A tyrosine on a helix, near a loop of leucines, valines and a protruding arginine, marks the site studied here on General transcription factor II-I repeat domain-containing protein 1. The binder was a nanobody, numbered sequentially along its chain, as was the target. Nothing was tested at the bench: all structures and changes in binding came from a model.

Target sequence: GSSGSSGLREQVKELFNEKYGEALGLNRPVLVPYKLIRDSPDAVEVTGLPDDIPFRNPNTYDIHRLEKILKAREHVRMVIINQSGPSSG

Starting nanobody: QVQLVESGGGLVQAGGSLRLSCAASGFIVGLSVNYWYRQAPGKEREWVAAIYPLPDRTEYADSVKGRFTISRDNAKNTVYLQMNSLKPEDTAVYYCYVKTRNSYWGQGTQVTVSA

Computed backbone of the complex, before any changes:
Amino acid sequence: GSSGSSGLREQVKELFNEKYGEALGLNRPVLVPYKLIRDSPDAVEVTGLPDDIPFRNPNTYDIHRLEKILKAREHVRMVIINQSGPSSG
Amino acid sequence: QVQLVESGGGLVQAGGSLRLSCAASGFIVGLSVNYWYRQAPGKEREWVAAIYPLPDRTEYADSVKGRFTISRDNAKNTVYLQMNSLKPEDTAVYYCYVKTRNSYWGQGTQVTVSA
Repeated sequence: GSSGSSGLREQVKELFNEKYGEALGLNRPVLVPYKLIRDSPDAVEVTGLPDDIPFRNPNTYDIHRLEKILKAREHVRMVIINQSGPSSG
Repeated sequence: QVQLVESGGGLVQAGGSLRLSCAASGFIVGLSVNYWYRQAPGKEREWVAAIYPLPDRTEYADSVKGRFTISRDNAKNTVYLQMNSLKPEDTAVYYCYVKTRNSYWGQGTQVTVSA
């Protein structure tokens, strides 16, 4: 069958889970909560993706985007961003 | 800035139940691993339970398995610890904790279990 993208897709999922775990200060991958991030897009900053590639669930990328992301994998970073204004006190 | 505020502590008889709450601000609780720790008098702070972002995976210290349940309500940005079948050895200050780039601890809530 046409299995080339499924291997790449799993590798990109693994990459994102690794970078998410690092953003949480852990030495292990953590499943990325894509729905929650989509609903609060300012809550997580993702940098280092190739131009023209928005951060999304890897299930939604075509094979060319998956390849581009993997070529850039050492540049991918995630940071969790505060959502609320300053707390009083 | 991340703020965590625990509530729900108190005095309860052995065998009773309490539900602790950890209300978060300055951060979305569903994005991180959320933890409960406790510290009994004269002892070091010890891990009790954890809940992961997704799937809602939970982990427990052996001493509380089957009695305590950690949960999360993303709409209220709140993490809970349901404590059932309480024992005097559960007496402690309970803290919620989250780590992002920094470590954030709540002020703690006292739980006292009398015989």

In the starting model, the binder's CDR1 lay against target L36, A43 and V44 and hydrogen-bonded to Y20, while CDR2 met the target loop from R28 to P33. Each trial altered the template, meaning the best design up to that point. Substitutions always refer to the binder.

## Trial 1: L31M, V33L, Y35A

All three substitutions fell in CDR1. Binder L31 nestled against target L36, A43 and V44, its backbone bonded to Y20. V33 grazed target L24 and L26, and Y35 grazed L26 and R28.

The variant was predicted to bind far more weakly and was discarded. It had no reliable pose to inspect, though methionine may have suited the hydrophobic patch less well than branched leucine.

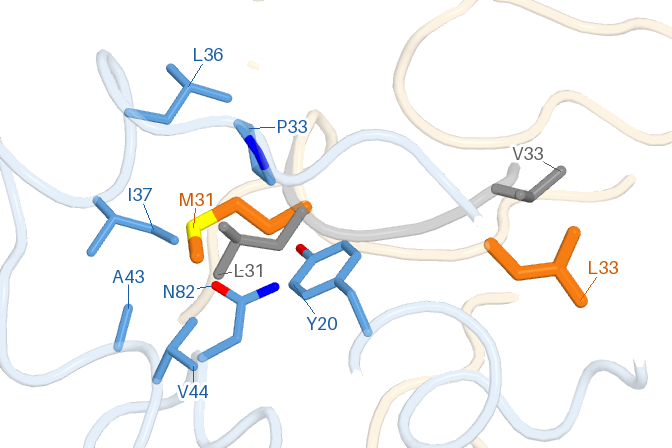
L31M and V33L near target Y20, L36, A43 and V44, with old side chains gray, new ones orange and target residues blue. Throughout, dashed lines are the polar contacts of just the one model drawn; the text goes by what most predictions agree on, which may be fewer bonds.

## Trial 2: V33W, T100M, R101D

Binder V33 lightly touched target L24 and L26. In CDR3, T100 skimmed target A23 to G25, and R101 rested on V79.

This set was predicted to be strongly deleterious, so the starting design remained the template. The model could not place the variant with confidence, leaving added bulk and charge reversal both as suspects.

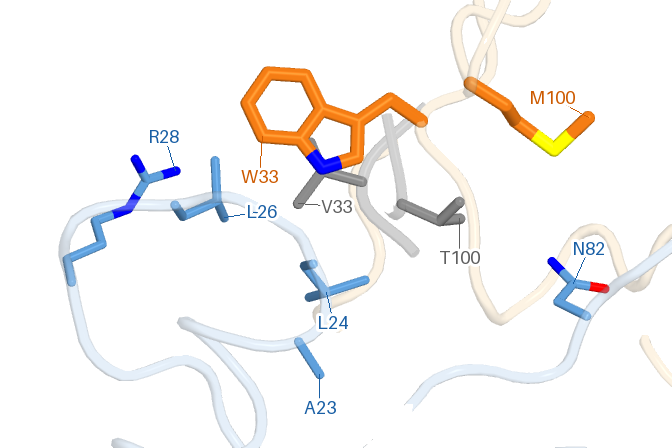
V33W and T100M near target A23, L24 and L26.

## Trial 3: V29A, L54G, R101Q

Binder V29 had no consistent partner, L54 in CDR2 leaned on target P33, and R101 lay against V79.

Tighter binding was predicted, and the variant became the template. Q101 hydrogen-bonded to the backbone of target I80, while G54 only brushed P33 and A29 stayed free. CDR1 resettled, with F27 and the I28 backbone engaging target N82, although I28 loosened from L36 and Q83. The new bonds may have helped, as may glycine's freedom to turn sharply.

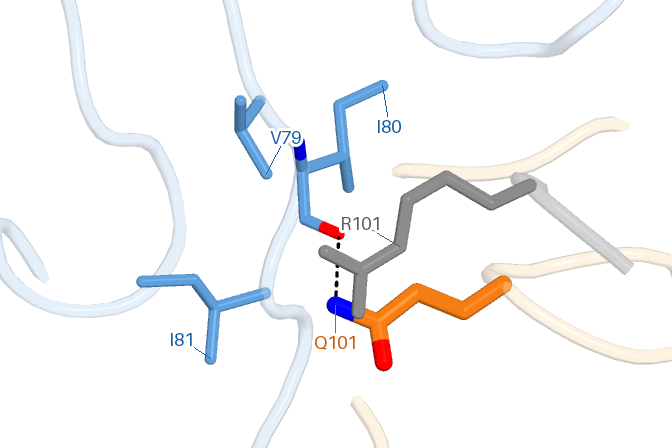
R101Q beside target V79, I80 and I81.

## Trial 4: G30E, P53L, P55N

Binder G30 sat at the edge of target P33 and L36. In CDR2, P53 fitted against target Y20, V30 and P33, and P55 against L31.

The combination was predicted to be highly deleterious and was dropped. The pose shifted, L53 and N55 lost steady contact, and E30 merely grazed target L36. Removing the prolines probably cost both their packing and their hold on the loop's shape.

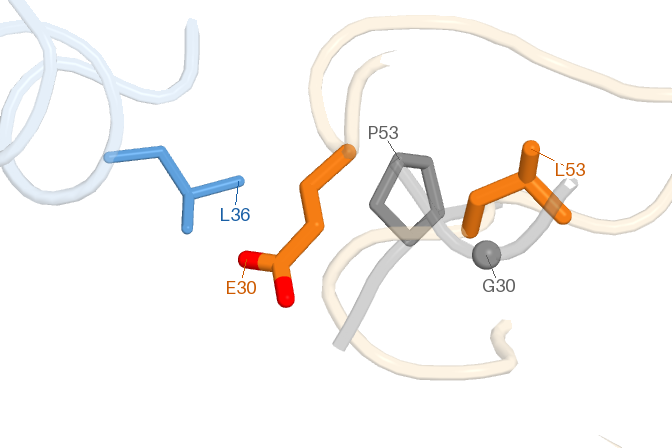
P53L and G30E near target L36, with the old binder laid onto the new pose.

## Trial 5: F27T, P53M, K99F

Binder F27 lay on target N82 and P53 on Y20, V30 and P33, whereas K99 in CDR3 had no regular contact.

Predicted binding fell steeply, and the template stood. No trustworthy pose emerged. Methionine is hydrophobic, but perhaps could not reproduce proline's compact ring.

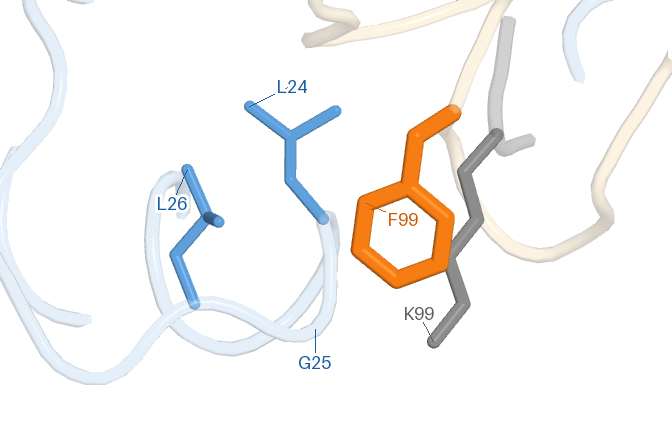
K99F near target L24, G25 and L26, overlaid on the template's pose.

## Trial 6: I28N, Y52N, G54Y

The backbone of binder I28 bonded to target N82. Y52 hydrogen-bonded to target R28 and lay across R28 and V30, while G54 skirted P33.

The model predicted much weaker binding, and the variant was set aside. N52 preserved the bond to R28 without the aromatic packing, N28 disengaged, and Y54 scarcely reached target L31. Several CDR1 contacts with target N82 also vanished. Keeping a hydrogen bond apparently did not offset these losses.

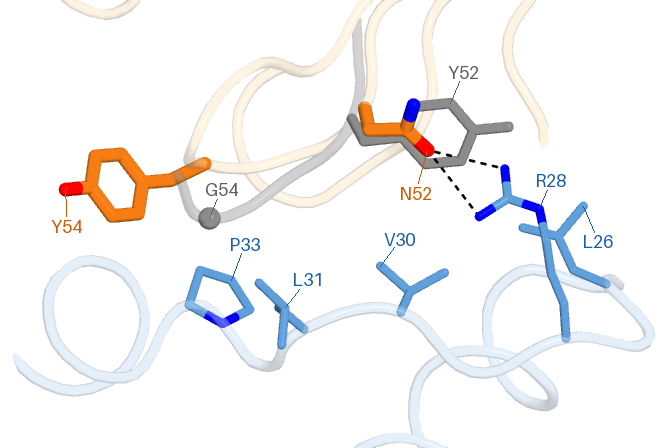
Y52N and G54Y near target R28, V30, L31 and P33.

## Trial 7: G26E, Y35F, G54A

Binder G26 lay loosely along target N82 to S84. Y35 just reached target L26, and G54 just reached P33.

These substitutions were predicted to be very deleterious and were not kept. Yet E26 packed against target N82 and Q83 and bonded to the Q83 backbone, and A54 met P33. F35 lost contact, as did binder L31 with target P33 and N82. The contacts give no clear explanation, though replacing glycines can strain loops.

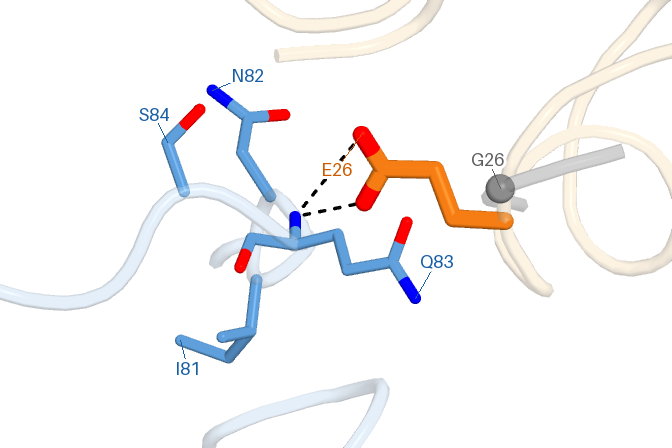
G26E beside target N82, Q83 and S84.

## Trial 8: P55D, R57S, T100D

Binder P55 rested on target L31, and T100 brushed N82. R57 in CDR2 placed its positive charge close to that of target R28.

The changes were predicted to be beneficial and entered the template. D55 kept the contact with target L31, D100 settled against L24, and S57 touched nothing steadily. Relief of the repulsion between arginines is a plausible cause, although R57S was never tested alone.

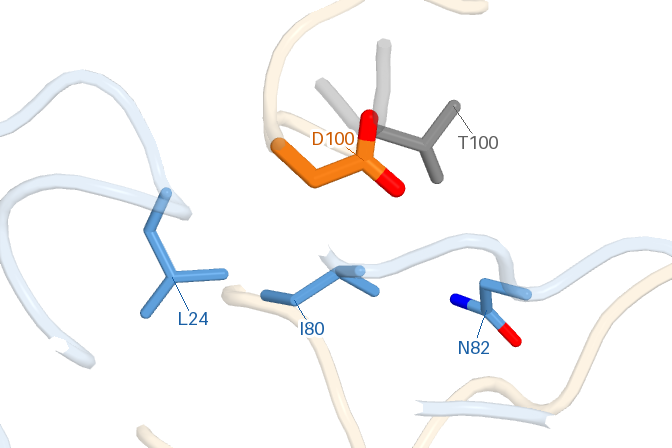
T100D near target L24, I80 and N82.

## Trial 9: F27W, P53N, D55G

Binder F27 contacted target N82, P53 sat among Y20, V30 and P33, and D55 lay on L31.

Binding was predicted to be far weaker, leaving the template unchanged. The pose was too uncertain to read, but polar asparagine would seem a poor match for proline's nonpolar surroundings.

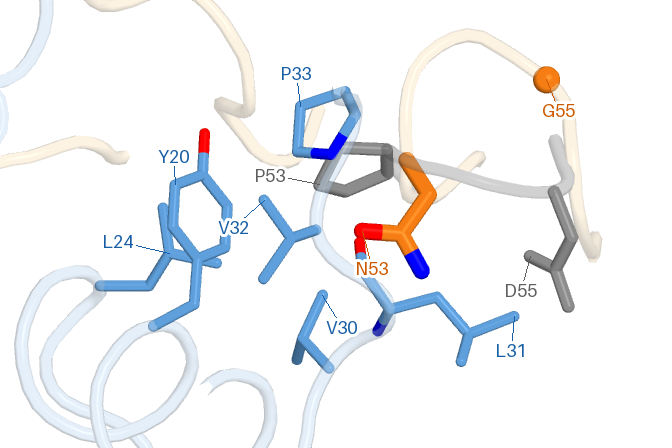
P53N and D55G near target Y20, V30, L31 and P33, overlaid on the template's pose.

## Trial 10: S32V, Y35W

In CDR1, binder S32 hydrogen-bonded to target N82, while Y35 now lacked a steady partner.

The pair was predicted to bind more tightly and was carried forward. V32 packed against target L24 and W35 against L26. Binder K99 also engaged target G25, bonding to its backbone, and framework V2 reached N82. Covering the leucines with hydrophobic side chains probably outweighed the serine's lost bond.

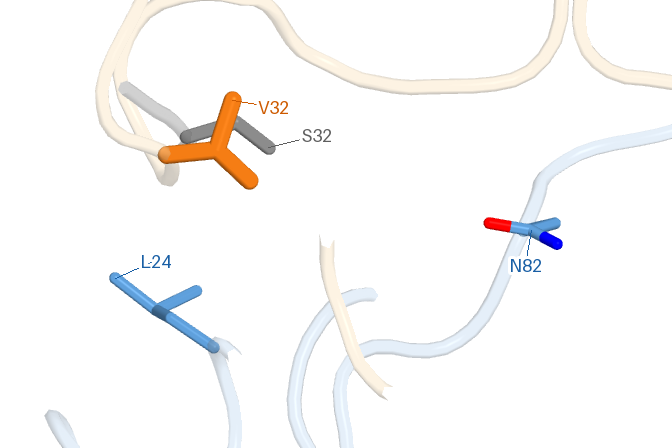
S32V near target L24 and N82.

## Trial 11: I28Y, G30V, G54N

Each residue made only glancing contact: binder I28 with target L36, S40 and A43, G30 with P33 and L36, and G54 with L31 to P33.

A large loss of affinity was predicted, and the variant was rejected. Y28 reached target A43 and S84 to P86, bonding to the S84 backbone, while V30 met L36 and N54 met L31 to P33. However, binder G26 lost its backbone bond to target Q83, and P53 left P33. The added bulk may have displaced more useful contacts.

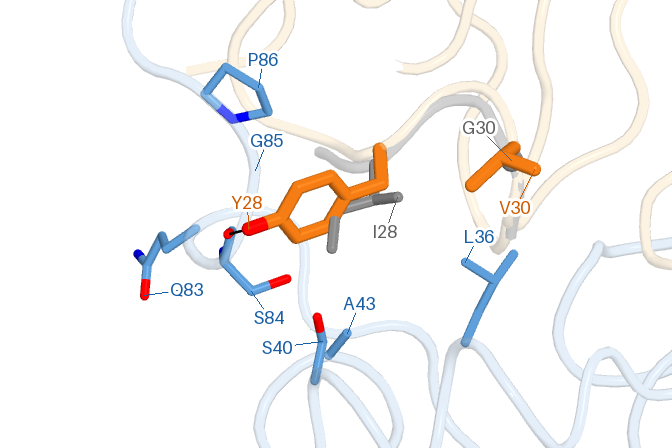
I28Y and G30V near target L36, A43 and S84 to P86.

## Trial 12: F27T, W35V

By now binder F27 only skimmed target N82, whereas W35 lay against L26.

The pair was predicted to be deleterious, and the template was retained. T27 gained a hydrogen bond to target N82, but V35 lost contact and binder K99 lost its bond to G25. Valine was probably too short to replace tryptophan.

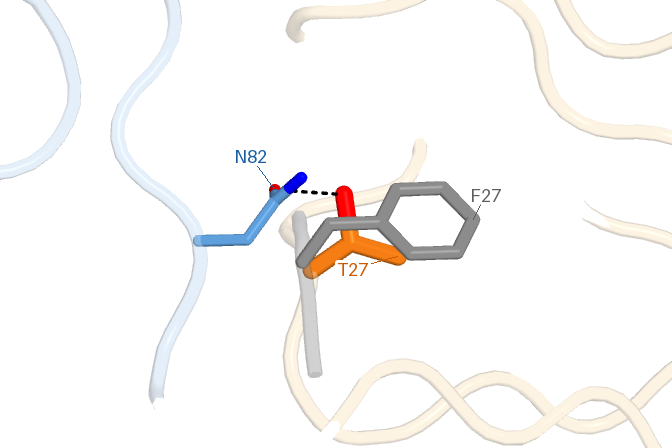
F27T beside target N82.

## Trial 13: P53K, D55N

Binder P53 pressed against target V30 and P33, and D55 against L31.

Much weaker binding was predicted, so neither substitution was adopted. No dependable pose was found. Lysine would bring a long, charged chain to a nonpolar spot, which may have mattered more than the milder change at 55.

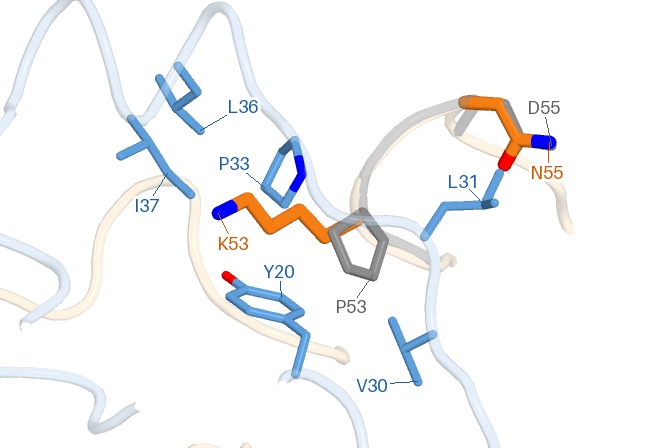
P53K and D55N near target V30, L31 and P33, overlaid on the template's pose.

## Trial 14: L31Y, G54M

Binder L31 occupied the patch of target L36, A43 and V44, with its backbone bonded to Y20. G54 passed lightly over target L31 to P33.

The prediction was strongly deleterious, and the template carried on. The model settled on no convincing pose. Either larger side chain could have crowded the interface.

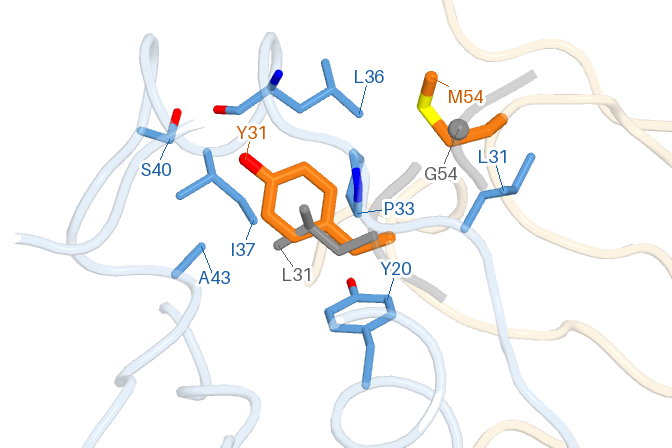
L31Y and G54M near target Y20, L31, P33, L36 and A43.

## Trial 15: W35Y, K99V

Binder W35 covered target L26, and K99 lay along G25, bonding to its backbone.

The variant was predicted to bind more weakly and was not taken up. Y35 only grazed target L26, and V99 only grazed L24. A new salt bridge from binder E59 to target R28 apparently could not compensate for the shorter reach of both side chains.

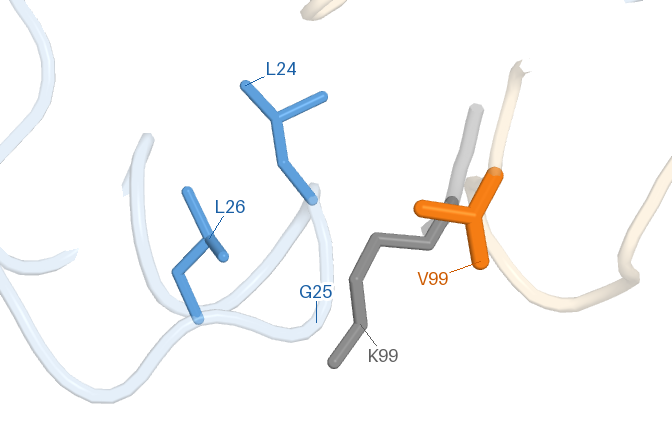
K99V near target L24, G25 and L26.

## Trial 16: F27T, P53N, G54S

Binder P53 was seated on target V30 and P33. F27 made light contact with target N82, and G54 with L31 to P33.

Predicted affinity dropped sharply, and the template stayed. With no credible pose the cause was uncertain, although losing both proline and glycine could have reshaped the CDR2 turn.

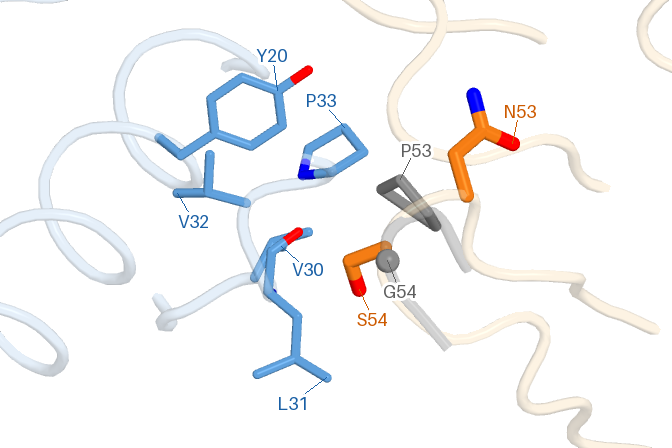
G54S and P53N near target V30 to P33, overlaid on the template's pose.

## Trial 17: G26S, Y52M, P53T

Binder G26 shared a backbone hydrogen bond with target Q83, Y52 bonded to R28, and P53 lay on V30 and P33.

Together the substitutions were predicted to be severely deleterious and were discarded. The complex could not be modelled confidently. Methionine lacks tyrosine's hydroxyl and threonine lacks proline's ring, so CDR2 may have lost its grip.

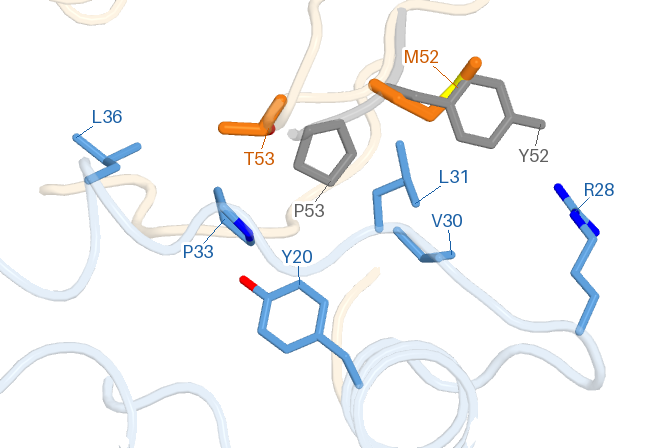
P53T and Y52M near target R28, V30 and P33, overlaid on the template's pose.

## Trial 18: F27Y, G30T, D55S

Binder F27 brushed target N82, G30 bordered P33 and L36, and D55 rested on L31.

This variant was predicted to bind far more weakly and did not replace the template. Y27 packed against target N82, T30 grazed L36, and S55 lost contact. These modest changes do not readily explain so large an effect.

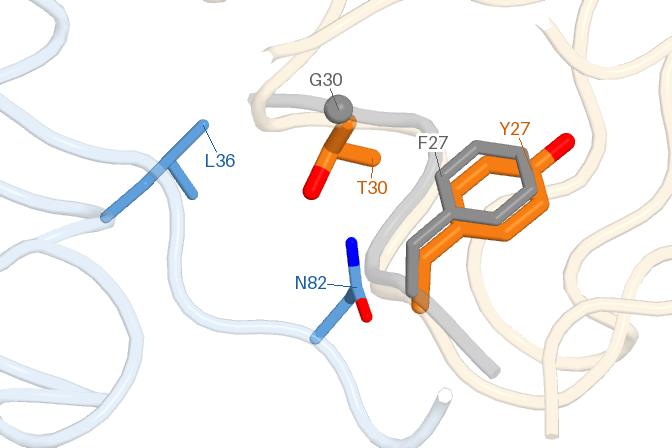
F27Y and G30T near target L36 and N82.

## Trial 19: I28N, G54L, Q101R

Binder I28 loosely touched target L36, S40 and A43, and G54 skimmed L31 to P33. Q101 now hydrogen-bonded to the backbone of target E22 and A23.

The set, which restored the starting residues at 54 and 101, was predicted to be highly deleterious and was dropped. L54 packed against target L31 and P33, N28 barely reached L36, and R101 returned to V79. Losing glutamine's bonds or glycine's flexibility may have outweighed the extra packing.

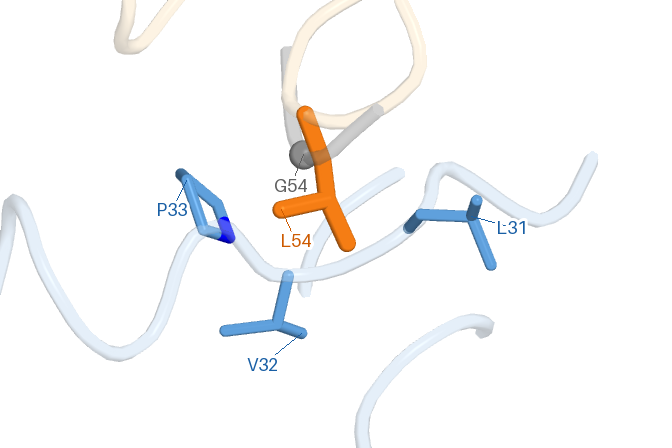
G54L beside target L31, V32 and P33.

## What the predictions favor

The best design was the template from trial 10, carrying V29A, S32V, Y35W, L54G, P55D, R57S, T100D and R101Q. It had a confidently modelled interface and was predicted to bind far more tightly than the starting nanobody.

Final nanobody: QVQLVESGGGLVQAGGSLRLSCAASGFIAGLVVNWWYRQAPGKEREWVAAIYPGDDSTEYADSVKGRFTISRDNAKNTVYLQMNSLKPEDTAVYYCYVKDQNSYWGQGTQVTVSA

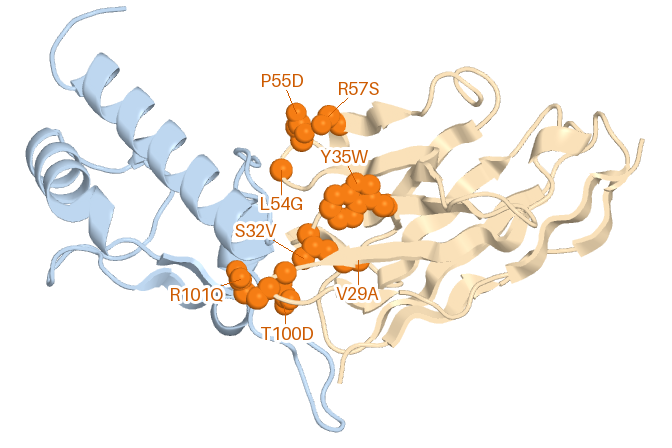
The final complex, with the target pale blue, the binder pale orange and side chains that differ from the start as orange spheres.

Because substitutions came in groups, each positional preference is an inference. The predictions favor a hydrophobic CDR1: leucine at 31 against target L36, A43 and V44, valine at 32 against L24, and tryptophan at 35 to reach L26. In CDR2, they favor tyrosine at 52 to bond with target R28, proline at 53 against V30 and P33, and aspartate at 55 against L31. In CDR3, they favor polar side chains that reach the target backbone, with K99 bonding to G25 and Q101 to E22 and A23, while D100 rests on I80.

The predictions argue against a positive charge at binder position 57, near target R28, and against replacing P53 or the glycines at 26, 30 and 54. Larger side chains at those glycines sometimes added contacts, yet every such variant was predicted to bind much more weakly.